Designing a helical minibinder against a phage helix-turn-helix protein

This site asks a binder to solve two chemical problems at once: covering methionine and leucine side chains on a set of strands, and accommodating the charged and polar groups around them. The target is a helix-turn-helix DNA binding domain protein from an unclassified Zierdtviridae virus, and the binder has 73 residues. Structures and outcomes alike come from computation, not from experiment.

Target sequence: MATTAALDARMADLTATADKYGWTVTRMGRMLLCERDGDHIGIDVSASTGTVTTATRERAGSGGYRTALTRCERDDVTGKPVPKLDTVRGWLAERR

Starting binder: SEFEEFLLEEELARFYLILMIVYKEAQKRGRKKLAEKIEAFYKSVEEERPSLTYEIFEKFYRKLEELIEELNQ

Predicted structure:
Amino acid sequence: MATTAALDARMADLTATADKYGWTVTRMGRMLLCERDGDHIGIDVSASTGTVTTATRERAGSGGYRTALTRCERDDVTGKPVPKLDTVRGWLAERR
Amino acid sequence: SEFEEFLLEEELARFYLILMIVYKEAQKRGRKKLAEKIEAFYKSVEEERPSLTYEIFEKFYRKLEELIEELNQ
Repeated sequence: MATTAALDARMADLTATADKYGWTVTRMGRMLLCERDGDHIGIDVSASTGTVTTATRERAGSGGYRTALTRCERDDVTGKPVPKLDTVRGWLAERR
Repeated sequence: SEFEEFLLEEELARFYLILMIVYKEAQKRGRKKLAEKIEAFYKSVEEERPSLTYEIFEKFYRKLEELIEELNQ
């Protein structure tokens, strides 16, 4: 299946979160672009599982996408990669 | 190699972010035909992604640059 209820549910959840924190959301297929105050967050979601597979951000004033984060951040306490969904939620919830 | 796969994955993530920005700008500027072209391009990228090589990615990047140029016309 190219799209699933899991994909649509994830997209709705991320869009609602983005709206809550004042982001403008654009969707193309399984991709979301969230924009706020010149910041950009790109979110790639698996069409089959609804898992966030890629998360990238570019902060305003960074000089373009070359400084975008393309990997999950690591938890300062455990040293393990933070799940991409949690990373995206953290980025969306950052203060303006 | 693992190193090459890591670099390609990172470059692909960056590619998608730019593609989404170009798509949003096309929509914002009322460029409906361009937005449709970008969406069709996105679908073709997804079809080739399982067999992604640097040669294929270079083709995607050149097409992205053409779309950016078209946006700025």

Each step makes one or more replacements in the binder and is compared with the reference, the best design up to that point.

What does L17Q, in the binder's first helix, do? Predicted binding is far weaker. L17 lies against target T56 and E58, whereas the glutamine makes a hydrogen bond to T56, and binder K24 loses contact with target L33. A polar bond seems a poor trade for nonpolar packing here, and the starting design remains the reference.

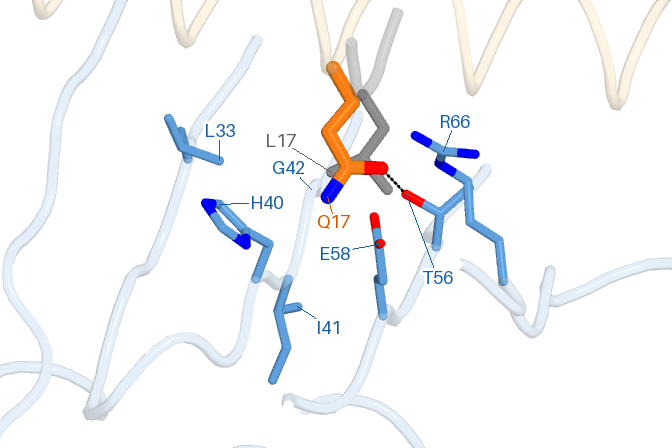
L17Q near target T56 and E58, with the old side chain in gray, the new one in orange and target residues in blue. Only one of the repeated predictions is pictured each time, with dashes for its possible hydrogen bonds; a bond that most other predictions lack is treated as absent in the text.

How does F6M, near the start of the same helix, compare? It scores about level with the reference and is not kept. The phenylalanine rests on target R71, while methionine only grazes it, so that contact appears to contribute little.

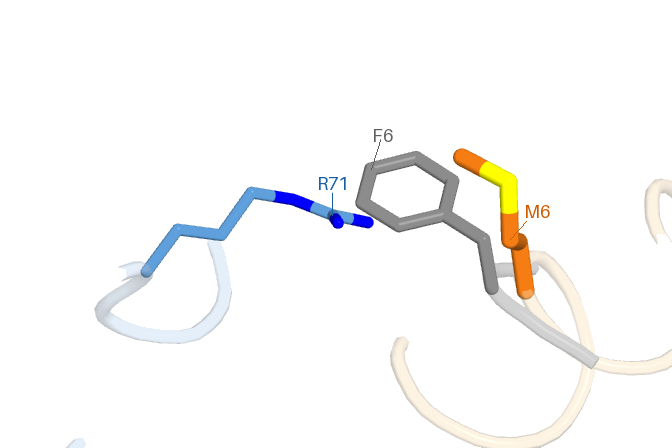
F6M beside target R71.

What happens with E10D in helix 1 and E46P in helix 2? The pair scores below the reference. E10 hardly reaches target T70, while D10 makes a salt bridge and a backbone hydrogen bond with target R66. However, P46 gives up the salt bridge to target R30, although binder Y42 and E47 pick up contacts there. Proline also tends to disrupt helices, which may add to the cost, but the two effects cannot be separated.

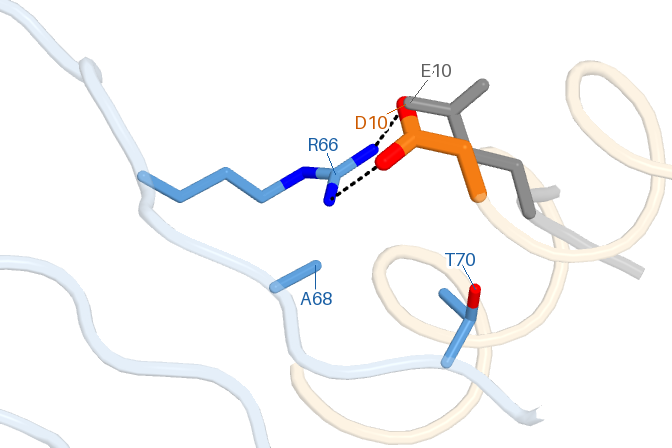
E10D with target R66, A68 and T70.

How does the design respond to Y23L in helix 1? It scores far below the reference. The tyrosine covers target T26 and M28, and with leucine the complex has no reliably predicted arrangement. A broad aromatic ring may matter here more than hydrophobicity alone.

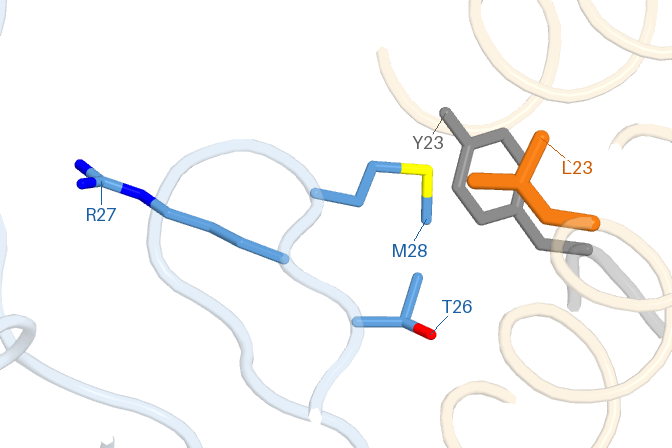
Y23L near target T26, R27 and M28.

What follows from combining L17I and M20W in helix 1? Predicted binding becomes much weaker, and the binder cannot be placed with confidence. In the reference, L17 touches target T56 and E58, and M20 nestles among target T26, R27, M28, M31, L32 and L33. A rigid tryptophan may not fit where flexible methionine does, though the branched isoleucine could also be responsible.

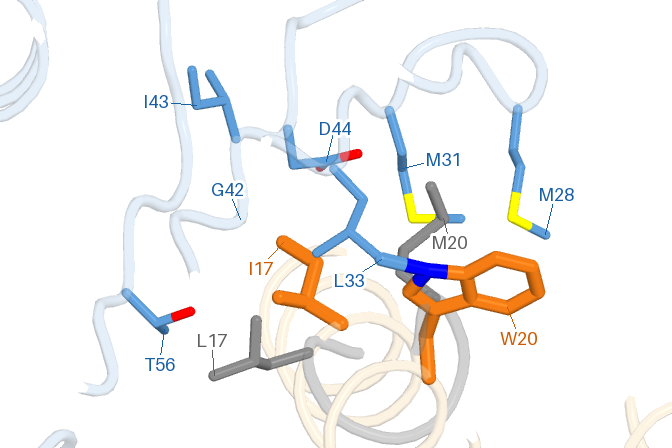
M20W and L17I near target M28, M31, L33 and T56.

What is the effect of L19R, also in helix 1? This design falls far below the reference. The leucine sits against target M28, while the arginine variant yields no dependable model of the complex. A charged group is plausibly a poor neighbour for that nonpolar side chain.

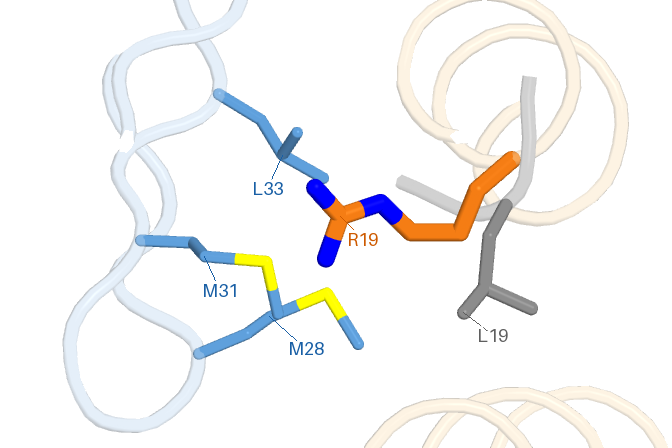
L19R with target M28, M31 and L33.

How do K24H and Q27Y fare together, farther along helix 1? Predicted binding is far weaker. K24 touches target T26, L33 and E35 and forms a salt bridge with E35. Histidine keeps the L33 contact and hydrogen-bonds to T26, but loses E35. Q27 only brushes target T26, and Y27 finds no lasting partner. The lost charge pair may contribute, but neither replacement is tested alone.

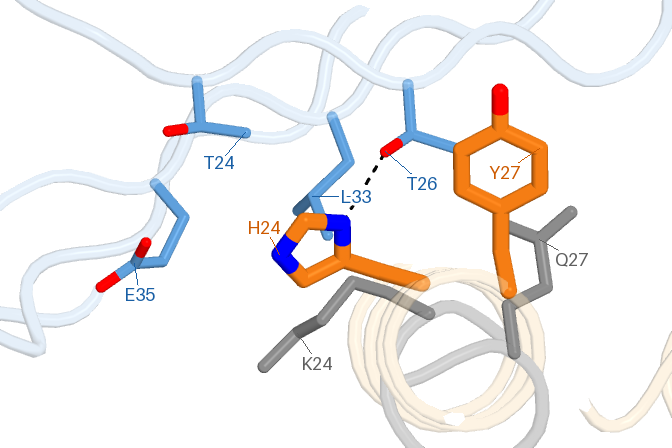
K24H and Q27Y near target T26, L33 and E35.

What about Y23D in helix 1 with E39Q in helix 2? The result is far below the reference, and the binder's position becomes uncertain. Both original residues touch target M28, and Y23 also covers target T26. Since leucine alone at position 23 is very costly, losing the ring could be explanation enough, leaving the effect of E39Q unknown.

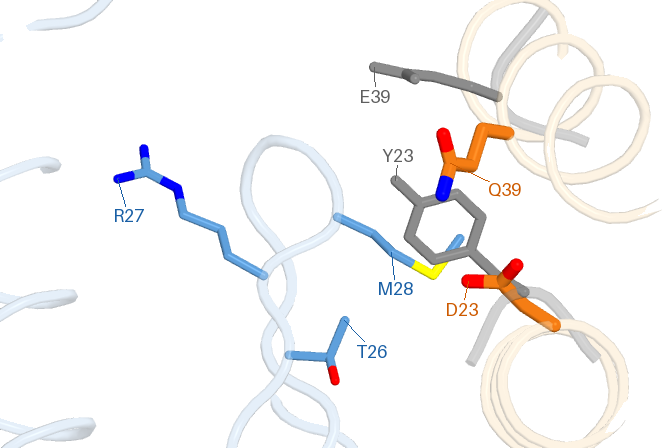
Y23D and E39Q near target T26, R27 and M28.

Where do A13H and L19A, both in helix 1, leave the design? They leave it with weaker predicted binding. A13 scarcely meets target T54 and T56, whereas histidine reaches both, along with M31, G42 and I43, and hydrogen-bonds to T56. Meanwhile A19 loses target M28, and binder M20, Y23 and E46 each lose a contact. The gains apparently do not make up for these losses, though the share of each replacement is unclear.

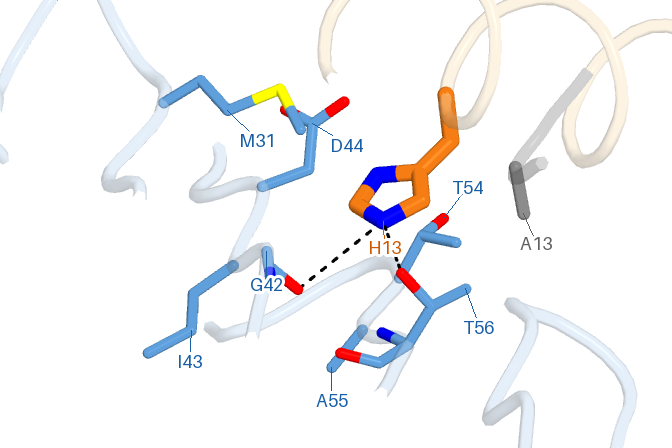
A13H with target M31, G42, I43, T54 and T56.

What does I18D do in helix 1? Predicted binding is stronger, and this design becomes the reference. The isoleucine has no stable contact with the target, while aspartate forms a salt bridge with target R66. Binder R14 and L17 also gain contacts with R66, and binder Y42 hydrogen-bonds to target R30. The likely benefit is that an unused nonpolar side chain becomes a partner for a nearby positive charge.

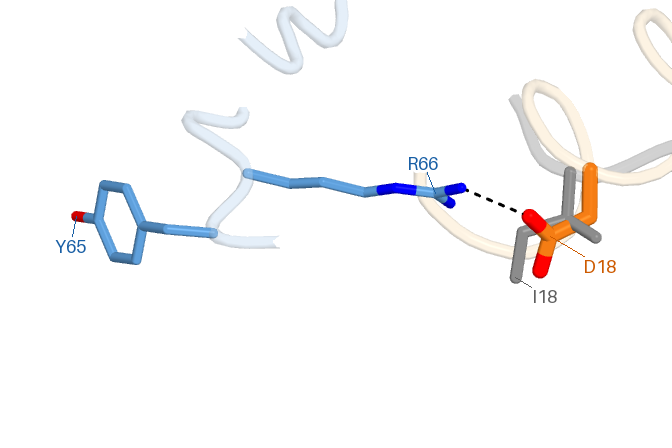
I18D beside target Y65 and R66.

How does E9W, early in helix 1, compare? Predicted binding is essentially unchanged, so E9 stays. The glutamate lies against target T70 and C72, and tryptophan leans on R71 instead. Trading one contact on this loop for another seems to bring no net gain.

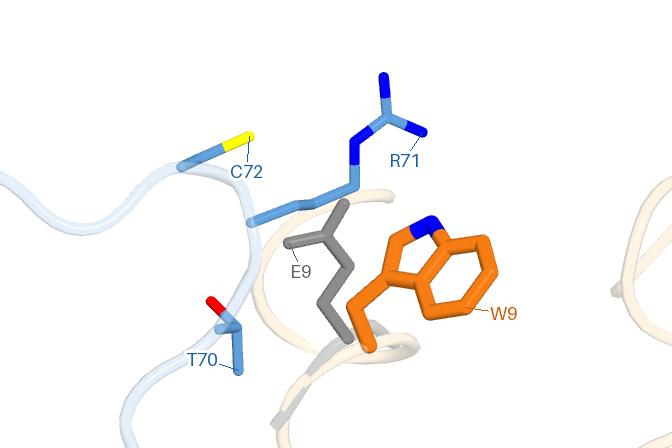
E9W with target T70, R71 and C72.

What does L17Q do now that D18 is present? It scores below the reference. Here L17 contacts target H40, T56 and R66. Glutamine keeps the R66 contact and hydrogen-bonds to T56 and R66, but no longer touches H40. As before, added hydrogen bonds do not seem to replace a nonpolar surface.

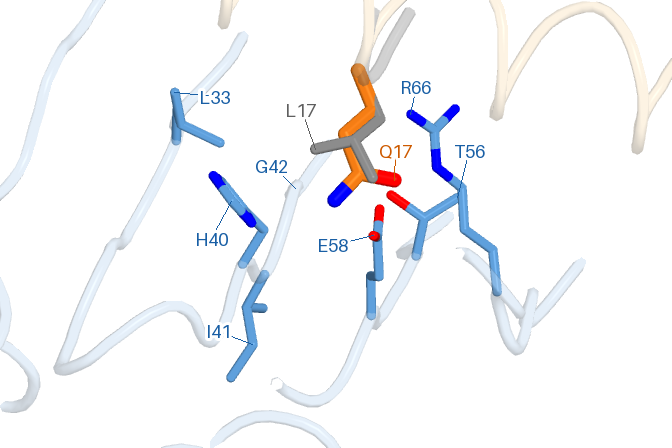
L17Q near target H40, T56 and R66.

What comes of pairing L19M with Y23W in helix 1? Predicted binding is much weaker. Tryptophan keeps the tyrosine's contacts with target T26 and M28 and adds R27, but M19 loses the leucine's hold on M28. Binder M20, K24 and E39 also lose contacts with target T26, E35 and M28, respectively. The larger ring may disturb its neighbours, or the change at 19 may carry the cost.

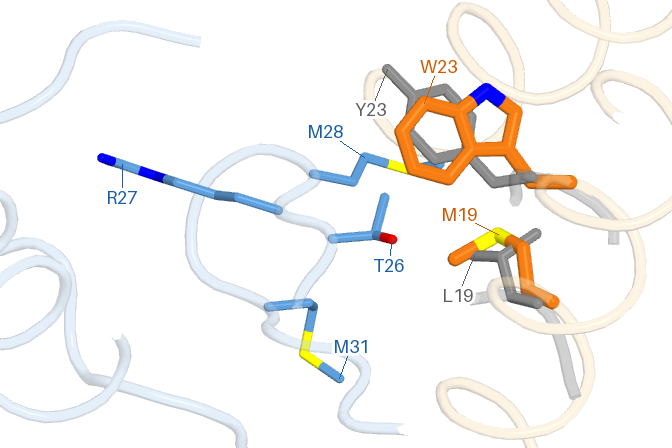
Y23W and L19M with target T26, R27, M28 and M31.

How does L17W fare? It scores about the same as the reference and is not adopted. Tryptophan retains the leucine's contacts with target H40, T56 and R66 and extends to L33, G42, R57 and E58. However, binder I21 loses target H40, and binder R14 loses its backbone hydrogen bond to R66. The position appears to tolerate nonpolar bulk without rewarding it.

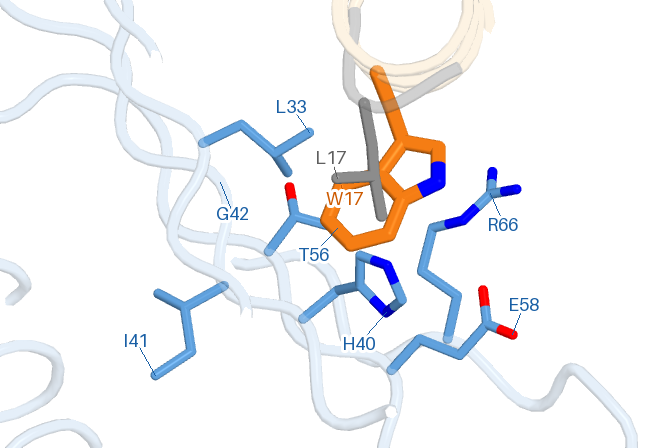
L17W with target L33, H40, G42, T56, E58 and R66.

What is the result of F6E and Y16L, both in helix 1? The pair scores above the reference and is carried forward. F6 has no persistent target contact in the reference, whereas E6 touches target C72. L16 rests on target M31, as the tyrosine does. Glutamate may suit the arginine-bearing loop, or leucine may fit M31 more neatly, but the contacts do not show which replacement is responsible.

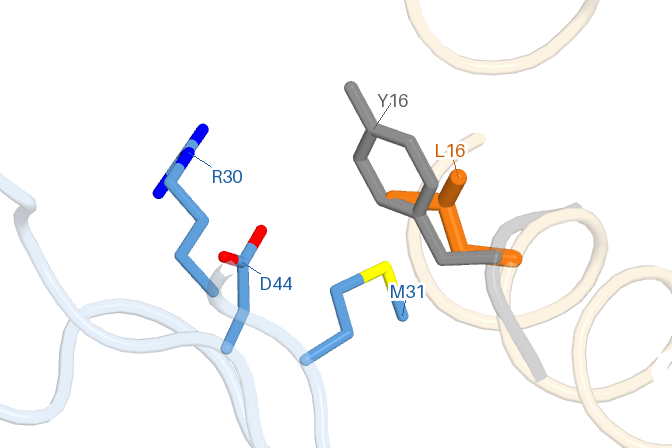
Y16L near target R30, M31 and D44.

What happens with R14F in helix 1? Predicted binding is stronger, making this the new reference. The arginine lies against target R66 and shares a backbone hydrogen bond with it. Phenylalanine preserves both interactions and also covers target T56, T67 and A68, although binder L17 loses H40 and T56. The ring probably helps by burying more surface while removing a positive charge from beside another.

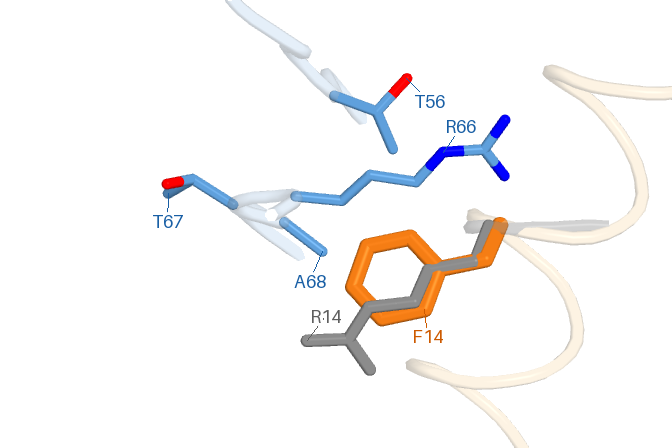
R14F with target T56, R66, T67 and A68.

How does the design respond to K24A? It scores level with the reference, which keeps K24. Alanine touches only target T26, giving up L33 and the salt bridge to E35, but binder K28 now pairs with E35. This substitute may explain the tolerance, and it suggests that losing K24 does not by itself account for the K24H and Q27Y result.

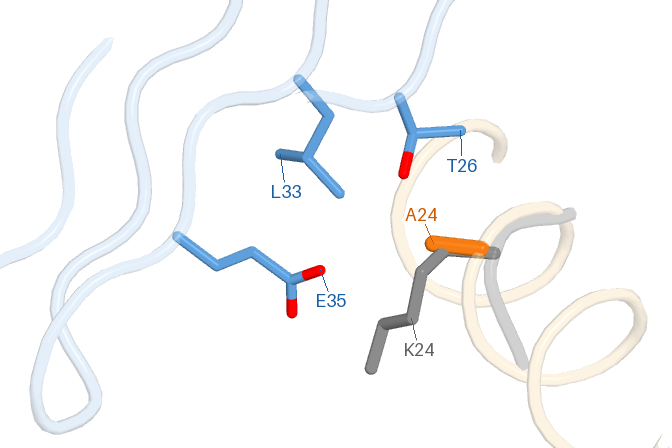
K24A near target T26, L33 and E35.

What does L16A do? Predicted binding hardly changes, and L16 is retained. Alanine still touches target M31, as leucine does, so a large side chain seems unnecessary here. Binder F14, L19 and M20 lose contacts with target T67, M28 and R27, respectively, while binder Y42 gains a hydrogen bond to target D44.

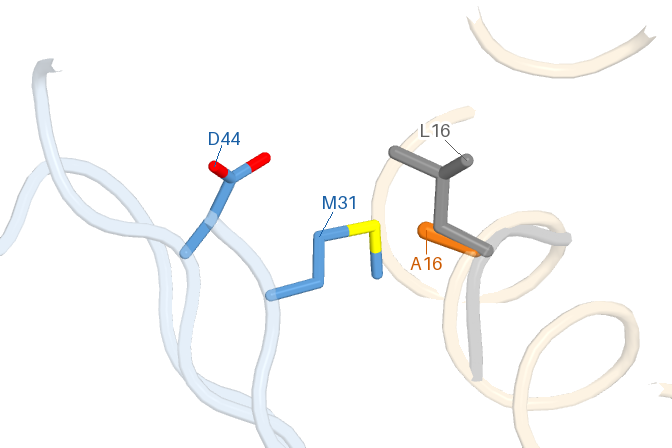
L16A with target M31 and D44.

What is the effect of L19V? The design scores below the reference and is set aside. Valine loses the leucine's contact with target M28, and contacts around target T70 to C72 rearrange. Its shorter reach and poorer helix-forming tendency may both matter. Lost contact is probably not the whole reason, since L19 also leaves M28 in the L16A variant at no evident cost.

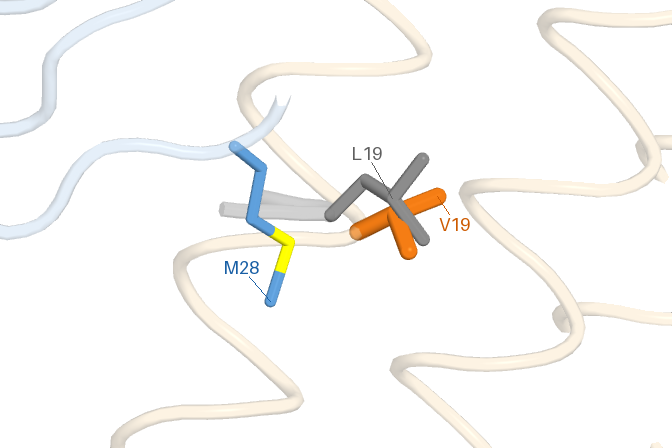
L19V beside target M28.

The best design overall carries F6E, R14F, Y16L and I18D. It scores far above the starting design, and its interface is predicted with confidence.

Final binder: SEFEEELLEEELAFFLLDLMIVYKEAQKRGRKKLAEKIEAFYKSVEEERPSLTYEIFEKFYRKLEELIEELNQ

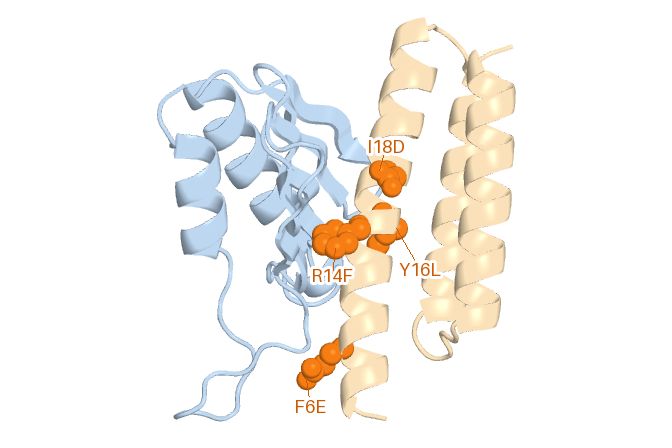
The final complex, with the target in pale blue, the binder in pale orange and side chains that differ from the start as orange spheres.

The predictions favor a binder that covers the target's strand surface around T26, M28, M31 and L33. Binder M20 sits at its centre, flanked by L19, I21 and Y23, with I38, E39 and Y42 from helix 2 also meeting M28. Leucine at 19 and tyrosine at 23 are preferred over every alternative tried, including in single replacements. The case for methionine at 20 rests on its contacts and a paired replacement. Position 17 favors a nonpolar side chain such as leucine or tryptophan, while position 16 can be small.

Around target R66, the predictions favor an acid at binder position 18 and an aromatic ring at 14. Salt bridges from binder E46 to target R30, R49 to target D44, and K24 or K28 to target E35 border the interface, though none is shown to be essential. Positions 6 and 9 appear permissive. The choices to avoid are glutamine at 17, a charged or shortened side chain at 19, loss of the ring at 23 and, less certainly, tryptophan at 20 or proline at 46. Extra bulk and extra hydrogen bonds do not by themselves make predicted binding stronger.